# Substitutions in a minibinder against a DUF234 domain-containing protein

The target was a DUF234 domain-containing protein from Bacteroidota.

Target sequence: MCHSRFYLKFIEHTRSTGDGTWQRLSASQSWKSWSGGAFESVCLKHIAQIKYALGISGIQSDESIWRFVSGEGRPGAQIDLLIDRTDHCISICEMKFSAYDFTIDKKYAEELRNKLQVFSSETKTRKSLLLVMITTFGVKHNIYHLGSVQNEVVMEDLFTAP

Starting binder sequence: EDDESSEALKEMIEILEEFLDFLERLKEIKKKSNGKKSSIIRALVRAFMPMLENMAKQVLASPDPDDEKVKKARELAERLREKIEEILND

The two are predicted to dock like this:
Amino acid sequence: MCHSRFYLKFIEHTRSTGDGTWQRLSASQSWKSWSGGAFESVCLKHIAQIKYALGISGIQSDESIWRFVSGEGRPGAQIDLLIDRTDHCISICEMKFSAYDFTIDKKYAEELRNKLQVFSSETKTRKSLLLVMITTFGVKHNIYHLGSVQNEVVMEDLFTAP
Amino acid sequence: EDDESSEALKEMIEILEEFLDFLERLKEIKKKSNGKKSSIIRALVRAFMPMLENMAKQVLASPDPDDEKVKKARELAERLREKIEEILND
């Protein structure tokens, strides 16, 4: 029964009269969106393990998602997991599924930077913002990673948590 | 018609191959955990099941079973099902 819903959505996208770019974008976008959502759902059920991997199990915190809807010329943003800690830090967690090492390119680095700016502007927090990448197998350590990512959690780290 | 179907099938094959690579790495990680419970692995596989079932249905519904890409997609879908069963039936 669940198959009928996904089947119909896929068919609707493939019936577009656009060129092959439209069809390829639709199929690829569906898989990326769906696989990312699946990974996020699993990670959000394992927050205690994420905290253990980060070394913050002993720190009181509130965990949530965060979303700011754009309007009035102000950009919106969504944070996959926000760990608001009592030690004057906020862990801003981004969750990315990849069957391989995840690469942060220039465009995505700008998106991360803008996301943090929106969060800082809208919440006016005085806490230190720490960017955390939660990925399946790790993030390639390029110039964009070195300039922005404070912590990493890989899926294997979550197996060892209490 | 044929160009659009061929491109969609190419993308499906690439997704299936990528996911098989992912499952192979998950299986290796599961082996390294010495038989400990792998609730995260099971949760990941179950979260992906509806999409994988939908892809399998599309491959099986193809009108040309002798097409080389259809044959490859069917092979990948079958290997995927077998790998999932190995991971879930531990």

All structures and binding effects described here were computed, and none was measured.

## 1. I15W+E18W+A43I

In the binder's first helix, I15 touched target W31 and E18 touched target A99 and Y100; in the second, A43 met target V42. Replacing all three was predicted to diminish binding greatly. W15 reached target W31 and K32, W18 lay against target F97, S98 and A99, and I43 found no steady partner. The added bulk may have caused the accompanying shift in pose. The starting design remained the current lead.

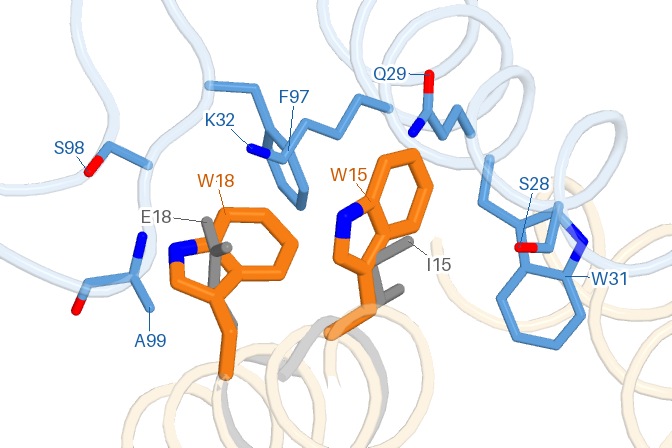
I15W and E18W near target W31, K32, F97 and A99, with the old binder laid onto the new pose (old side chains gray, new ones orange, target residues blue). Each close-up shows one of several predicted models, with close polar atoms joined by dashes; only those that persist from model to model count as bonds in the text.

## 2. K32R

Binder K32, in the first helix, formed a salt bridge with target E156. Arginine was predicted to be harmless but no better, and was not kept. The bridge survived a shift in pose, suggesting that either positive side chain could serve.

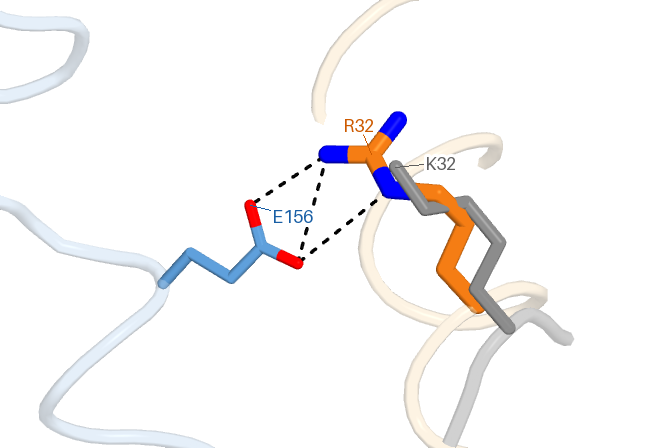
K32R beside target E156.

## 3. E18D+L44K+P50T

Binder E18 contacted target A99 and Y100. On the second helix, L44 sat against target F39, V42 and M155, and P50 against target F6 and W34. This variant was predicted to be very harmful and was discarded. It had no reliable pose. Burying lysine among hydrophobic residues was a plausible cost, though not separable from the other substitutions.

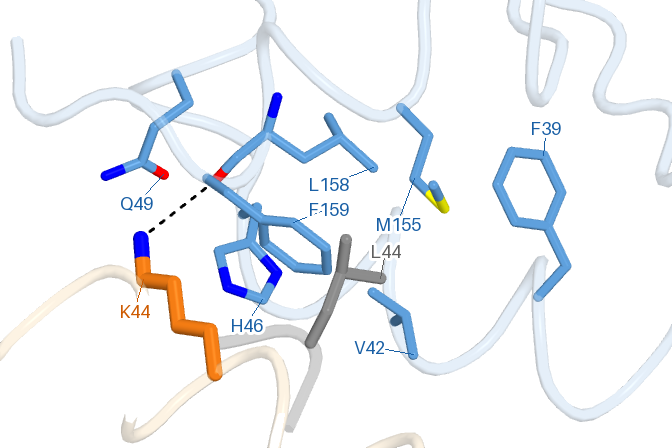
L44K with target F39, V42 and M155.

## 4. A43Q+A47S+M51F

Along the binder's second helix, A43 touched target V42, A47 target A38, and M51 target W31 and W34. Together the substitutions were predicted to boost binding, and the variant became the current lead.

In a shifted pose, Q43 grazed target V42, K45 and H46, while S47 made a backbone hydrogen bond with target W34. F51 met both target tryptophans as well as F10 and S30. A phenyl ring may have suited this aromatic patch, but no substitution could be credited alone.

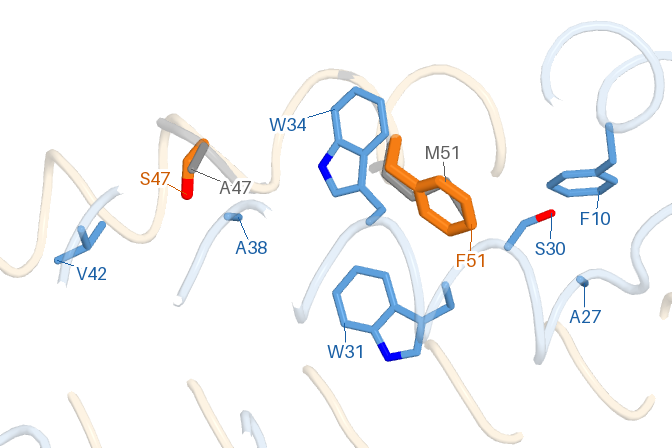
M51F and A47S near target F10, S30, W31, W34 and A38.

## 5. L9F+E18W+K37L

Binder L9, in the first helix, touched target F6, and E18 touched target A99 and Y100. Loop residue K37 paired with target E156 and lay against target F159. The combination was predicted to diminish binding sharply, leaving the current lead in place. No dependable pose emerged; the removal of two charged interface residues might have contributed.

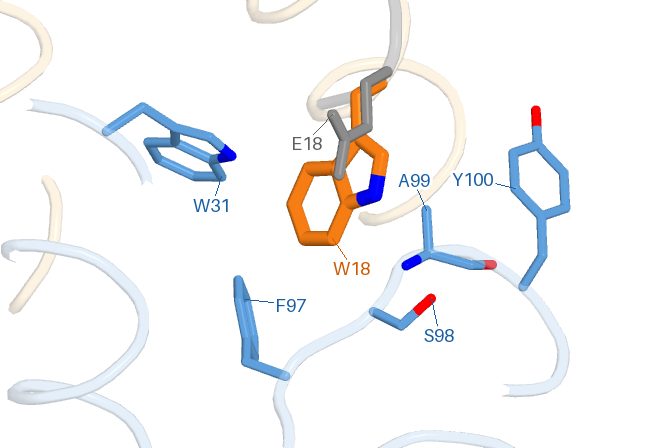
E18W with target W31, F97, A99 and Y100.

## 6. E18R

Here only binder E18, which rested on target A99 and Y100, was changed. Arginine was predicted to be severely harmful and was rejected. The complex could not be modelled with confidence, but the site appeared intolerant of a longer, oppositely charged side chain.

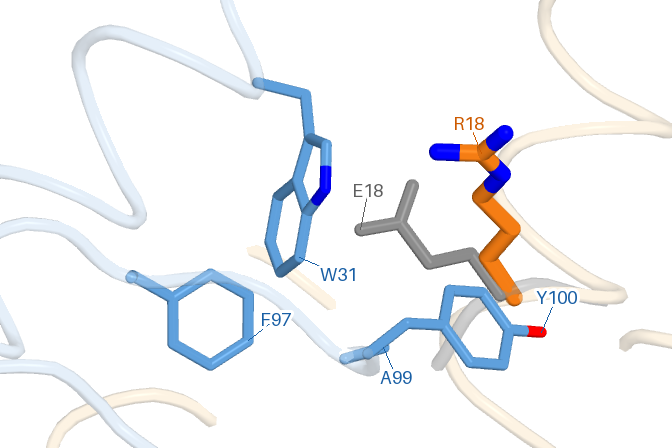
E18R near target W31, A99 and Y100, with the variant laid onto the earlier design's pose.

## 7. S33H

Binder S33, at the end of the first helix, had no steady target contact. Histidine was predicted to be helpful and joined the current lead. It hydrogen-bonded to target E156 and rested against target F159, while binder I40 gained contact with target M155. Being both polar and aromatic, the ring probably suited two neighbours that serine had not engaged.

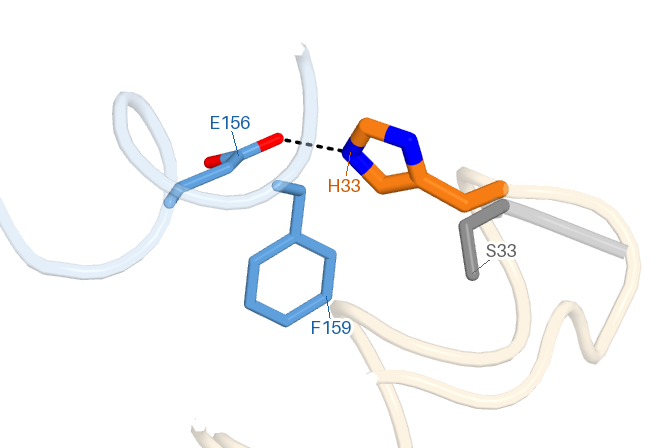
S33H beside target E156 and F159.

## 8. S38N

In the loop after the first helix, binder S38 touched target F159. Asparagine was predicted to leave binding essentially unchanged and was not adopted. It made the same contact, so either small polar residue seemed adequate.

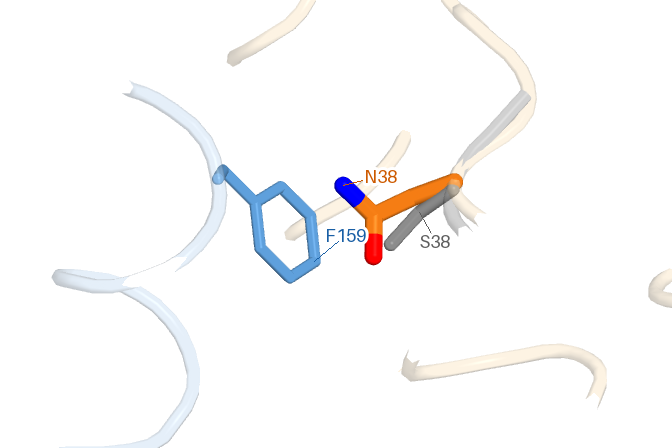
S38N beside target F159.

## 9. E1Q+I40M+Q58L

The binder's terminal E1 had no steady partner. On the second helix, I40 nestled among target V42, H46, M155, L158 and F159, while Q58 brushed target Y7 and L8. A large drop in binding was predicted, and the variant was set aside.

Q1 remained unengaged, L58 met target Y7, F10 and I11, and M40 missed target M155. Flexible methionine perhaps fitted less well than branched isoleucine, although its effect was not isolated.

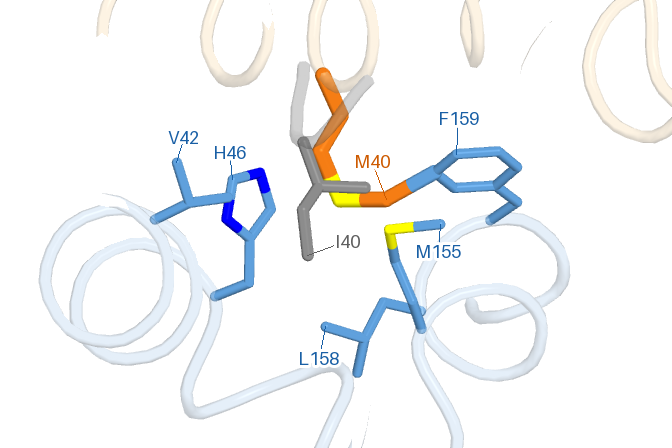
I40M among target V42, H46, M155, L158 and F159.

## 10. I15A

Binder I15 lay against target A27 and W31. Shortening it was predicted to diminish binding, so isoleucine stayed. Alanine still touched both residues, but the pose shifted and binder F22, I40 and Q43 each lost a contact. The larger side chain had probably helped seat the helix.

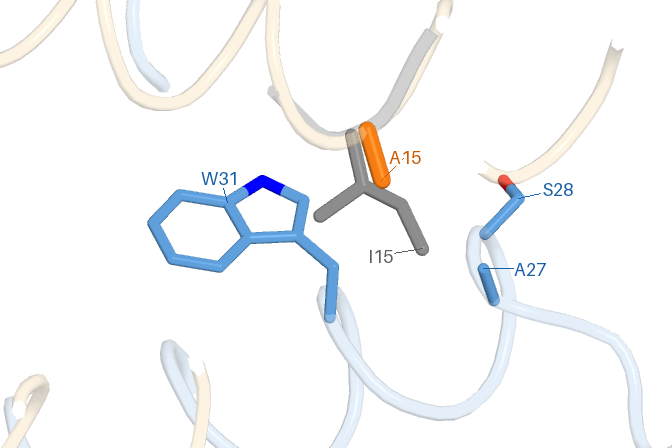
I15A near target A27, S28 and W31, with the old binder laid onto the new pose.

## 11. E1D+E18Q+R25Y

Binder E1 was unengaged. In the current lead, E18 hydrogen-bonded to target W31 besides touching target A99 and Y100. R25, on the same helix, formed a salt bridge with target D101 and lay against target F137. These substitutions were predicted to be highly harmful and were dropped.

The pose moved: Q18 retained only target A99, Y25 met target F137 and M155, and D1 stayed free. Binder D21 also lost its hydrogen bond to target Y100. The loss of three polar links offered a likely explanation.

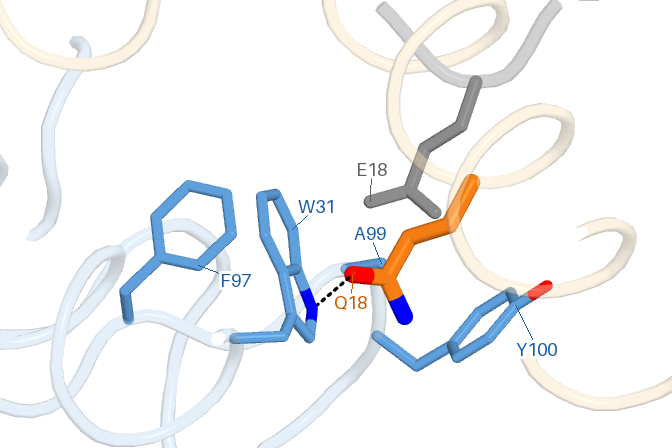
E18Q with target W31, F97, A99 and Y100.

## 12. E1N+N54M+Q58E

Neither binder E1 nor N54, in the second helix, had a steady partner, and Q58 only skimmed target Y7 and L8. The variant was predicted to be harmless, without displacing the current lead. M54 reached target K9, and E58 target Y7 and K9, but these peripheral contacts apparently added little.

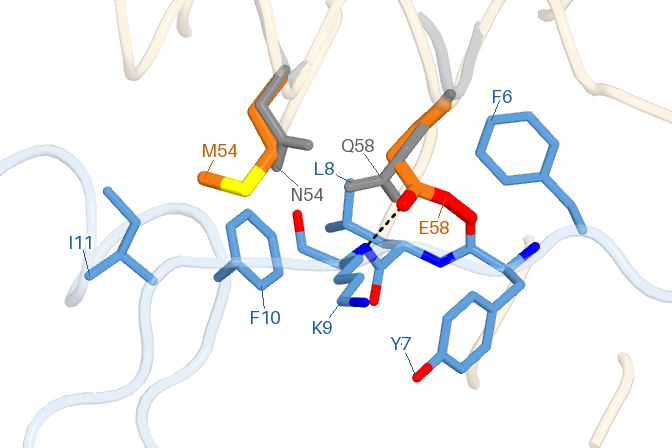
Q58E and N54M near target Y7, L8 and K9.

## 13. H33E+S38V+Q58I

Binder H33 engaged target E156 and F159, S38 also touched target F159, and Q58 grazed target Y7 and L8. Changing them was predicted to diminish binding substantially, so the current lead stood.

In an altered pose, I58 touched target W22 and made a backbone hydrogen bond with it, while V38 lacked a steady partner. E33 sat close to the like charge of target E156, whose salt bridge with binder K32 disappeared. Repulsion probably contributed.

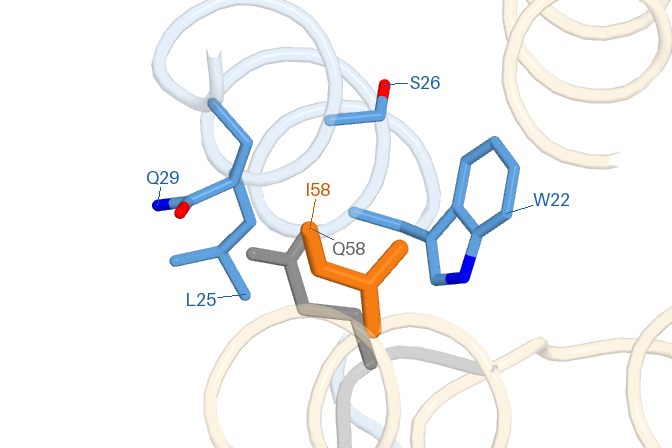
Q58I near target W22, L25, S26 and Q29, with the old binder laid onto the new pose.

## 14. F19M

Binder F19, in the first helix, rested on target W31. Methionine was predicted to be roughly neutral and was not retained. It touched target W31 and F97 in a shifted pose, with gains and losses elsewhere. Hydrophobic bulk seemed sufficient here without an aromatic ring.

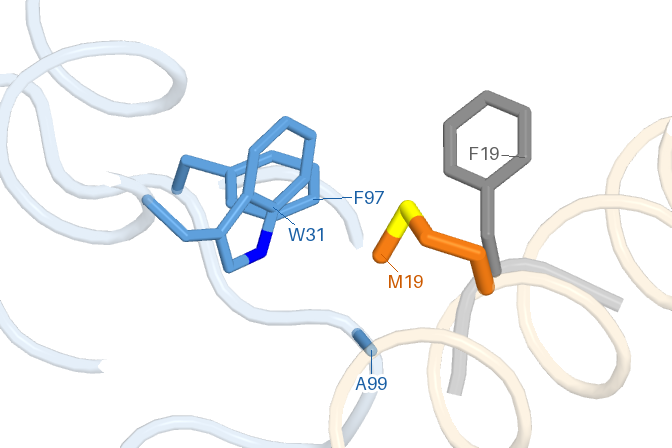
F19M with target W31, F97 and A99.

## 15. E1M+E18F+I40L

Binder E1 was free, E18 engaged target W31, A99 and Y100, and I40 occupied the patch from target V42 to F159. The prediction was that the variant would be very harmful, and it was not carried forward.

The pose shifted, M1 stayed free and L40 missed target V42. F18 spread over target W31 and F97 through Y100 but could not accept a hydrogen bond. Broader packing apparently did not compensate, though the cause was not isolated.

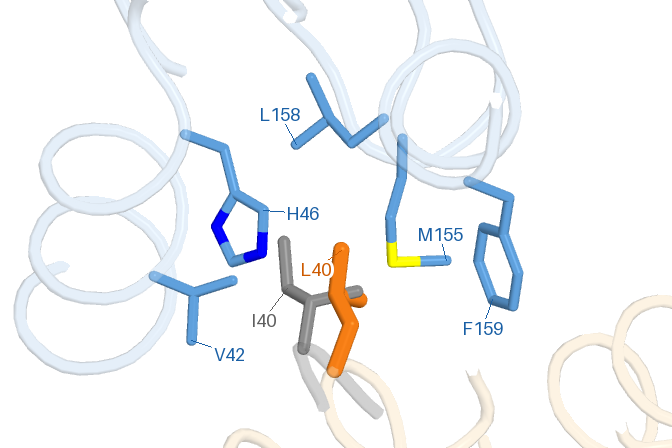
I40L among target V42, H46, M155, L158 and F159, with the old binder laid onto the new pose.

## 16. E18L

Binder E18 hydrogen-bonded to target W31 and touched target A99 and Y100. Leucine alone was predicted to diminish binding greatly, so glutamate was kept. L18 preserved the packing but lost the hydrogen bond, and binder R25 lost its bridge to target D101. With the other variants at position 18, this suggested that both glutamate's carboxylate and its reach mattered.

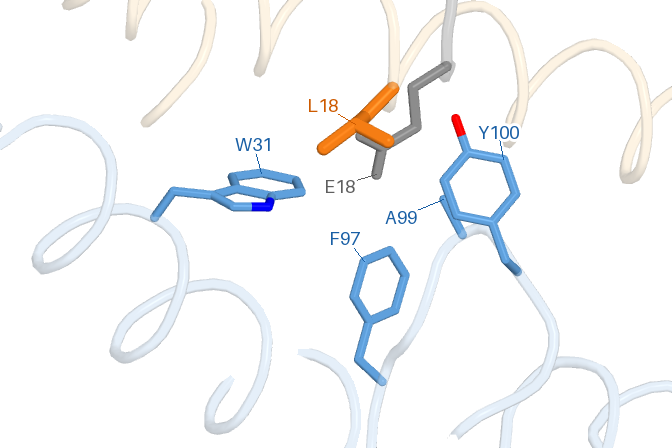
E18L with target W31, F97, A99 and Y100.

## 17. E1D+R25M+M55F

Binder R25 paired with target D101 and touched target F137; E1 and second-helix M55 had no steady partners. This combination was predicted to be strongly harmful and was rejected. D1 and F55 remained unengaged, while M25 kept only target F137. The missing salt bridge, also absent with R25Y, was the likeliest cause, although position 25 was never changed alone.

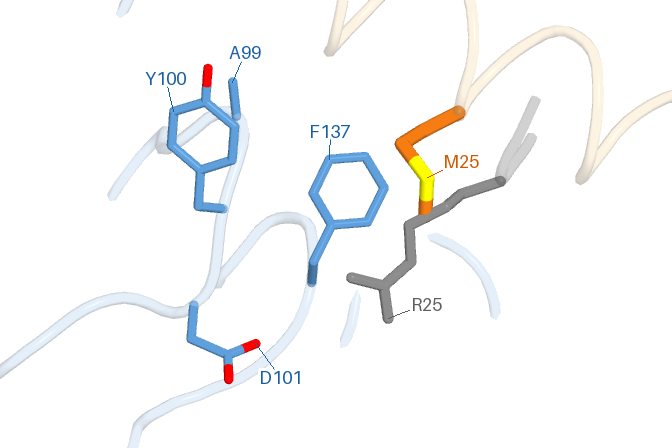
R25M near target D101 and F137.

## The best design and the target's preferences

The best design carried S33H+A43Q+A47S+M51F. It was predicted to bind far better than the starting design, with a confidently modelled interface.

Final binder sequence: EDDESSEALKEMIEILEEFLDFLERLKEIKKKHNGKKSSIIRQLVRSFMPFLENMAKQVLASPDPDDEKVKKARELAERLREKIEEILND

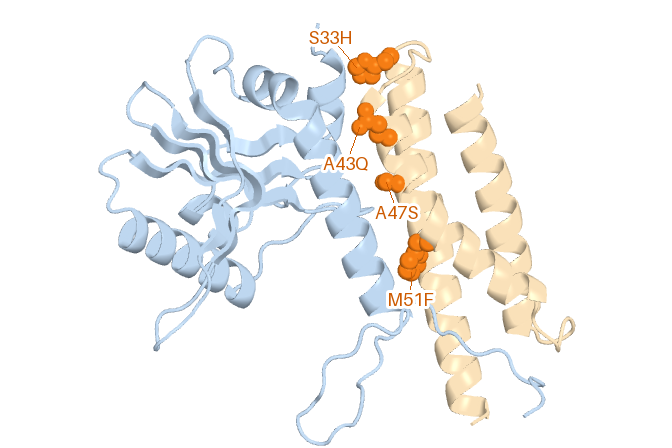
The whole final complex, with the target pale blue, the binder pale orange and the side chains that differ from the start as orange spheres.

The predictions favored hydrophobic cover for target W31 and W34: isoleucine over alanine at binder position 15, phenylalanine or methionine at 19, and F51, which arrived together with Q43 and S47. Binder F22 and F48, neither varied, covered target F97. Binder I29, I40, I41 and L44 packed into the region formed by target F39, V42, M155 and F159.

Around this core, the predictions favored specific polar partners: glutamate at binder position 18 near target W31, lysine or arginine at 32 and histidine at 33 for target E156, and probably arginine at 25 for target D101. Binder D21 supplied a hydrogen bond to target Y100.

They argued most clearly against replacing binder E18 or shrinking I15. Evidence from combined substitutions also counted against an acid at 33, a positive charge at 44 and replacement of I40, while extra contacts from 54 and 58 brought no predicted gain.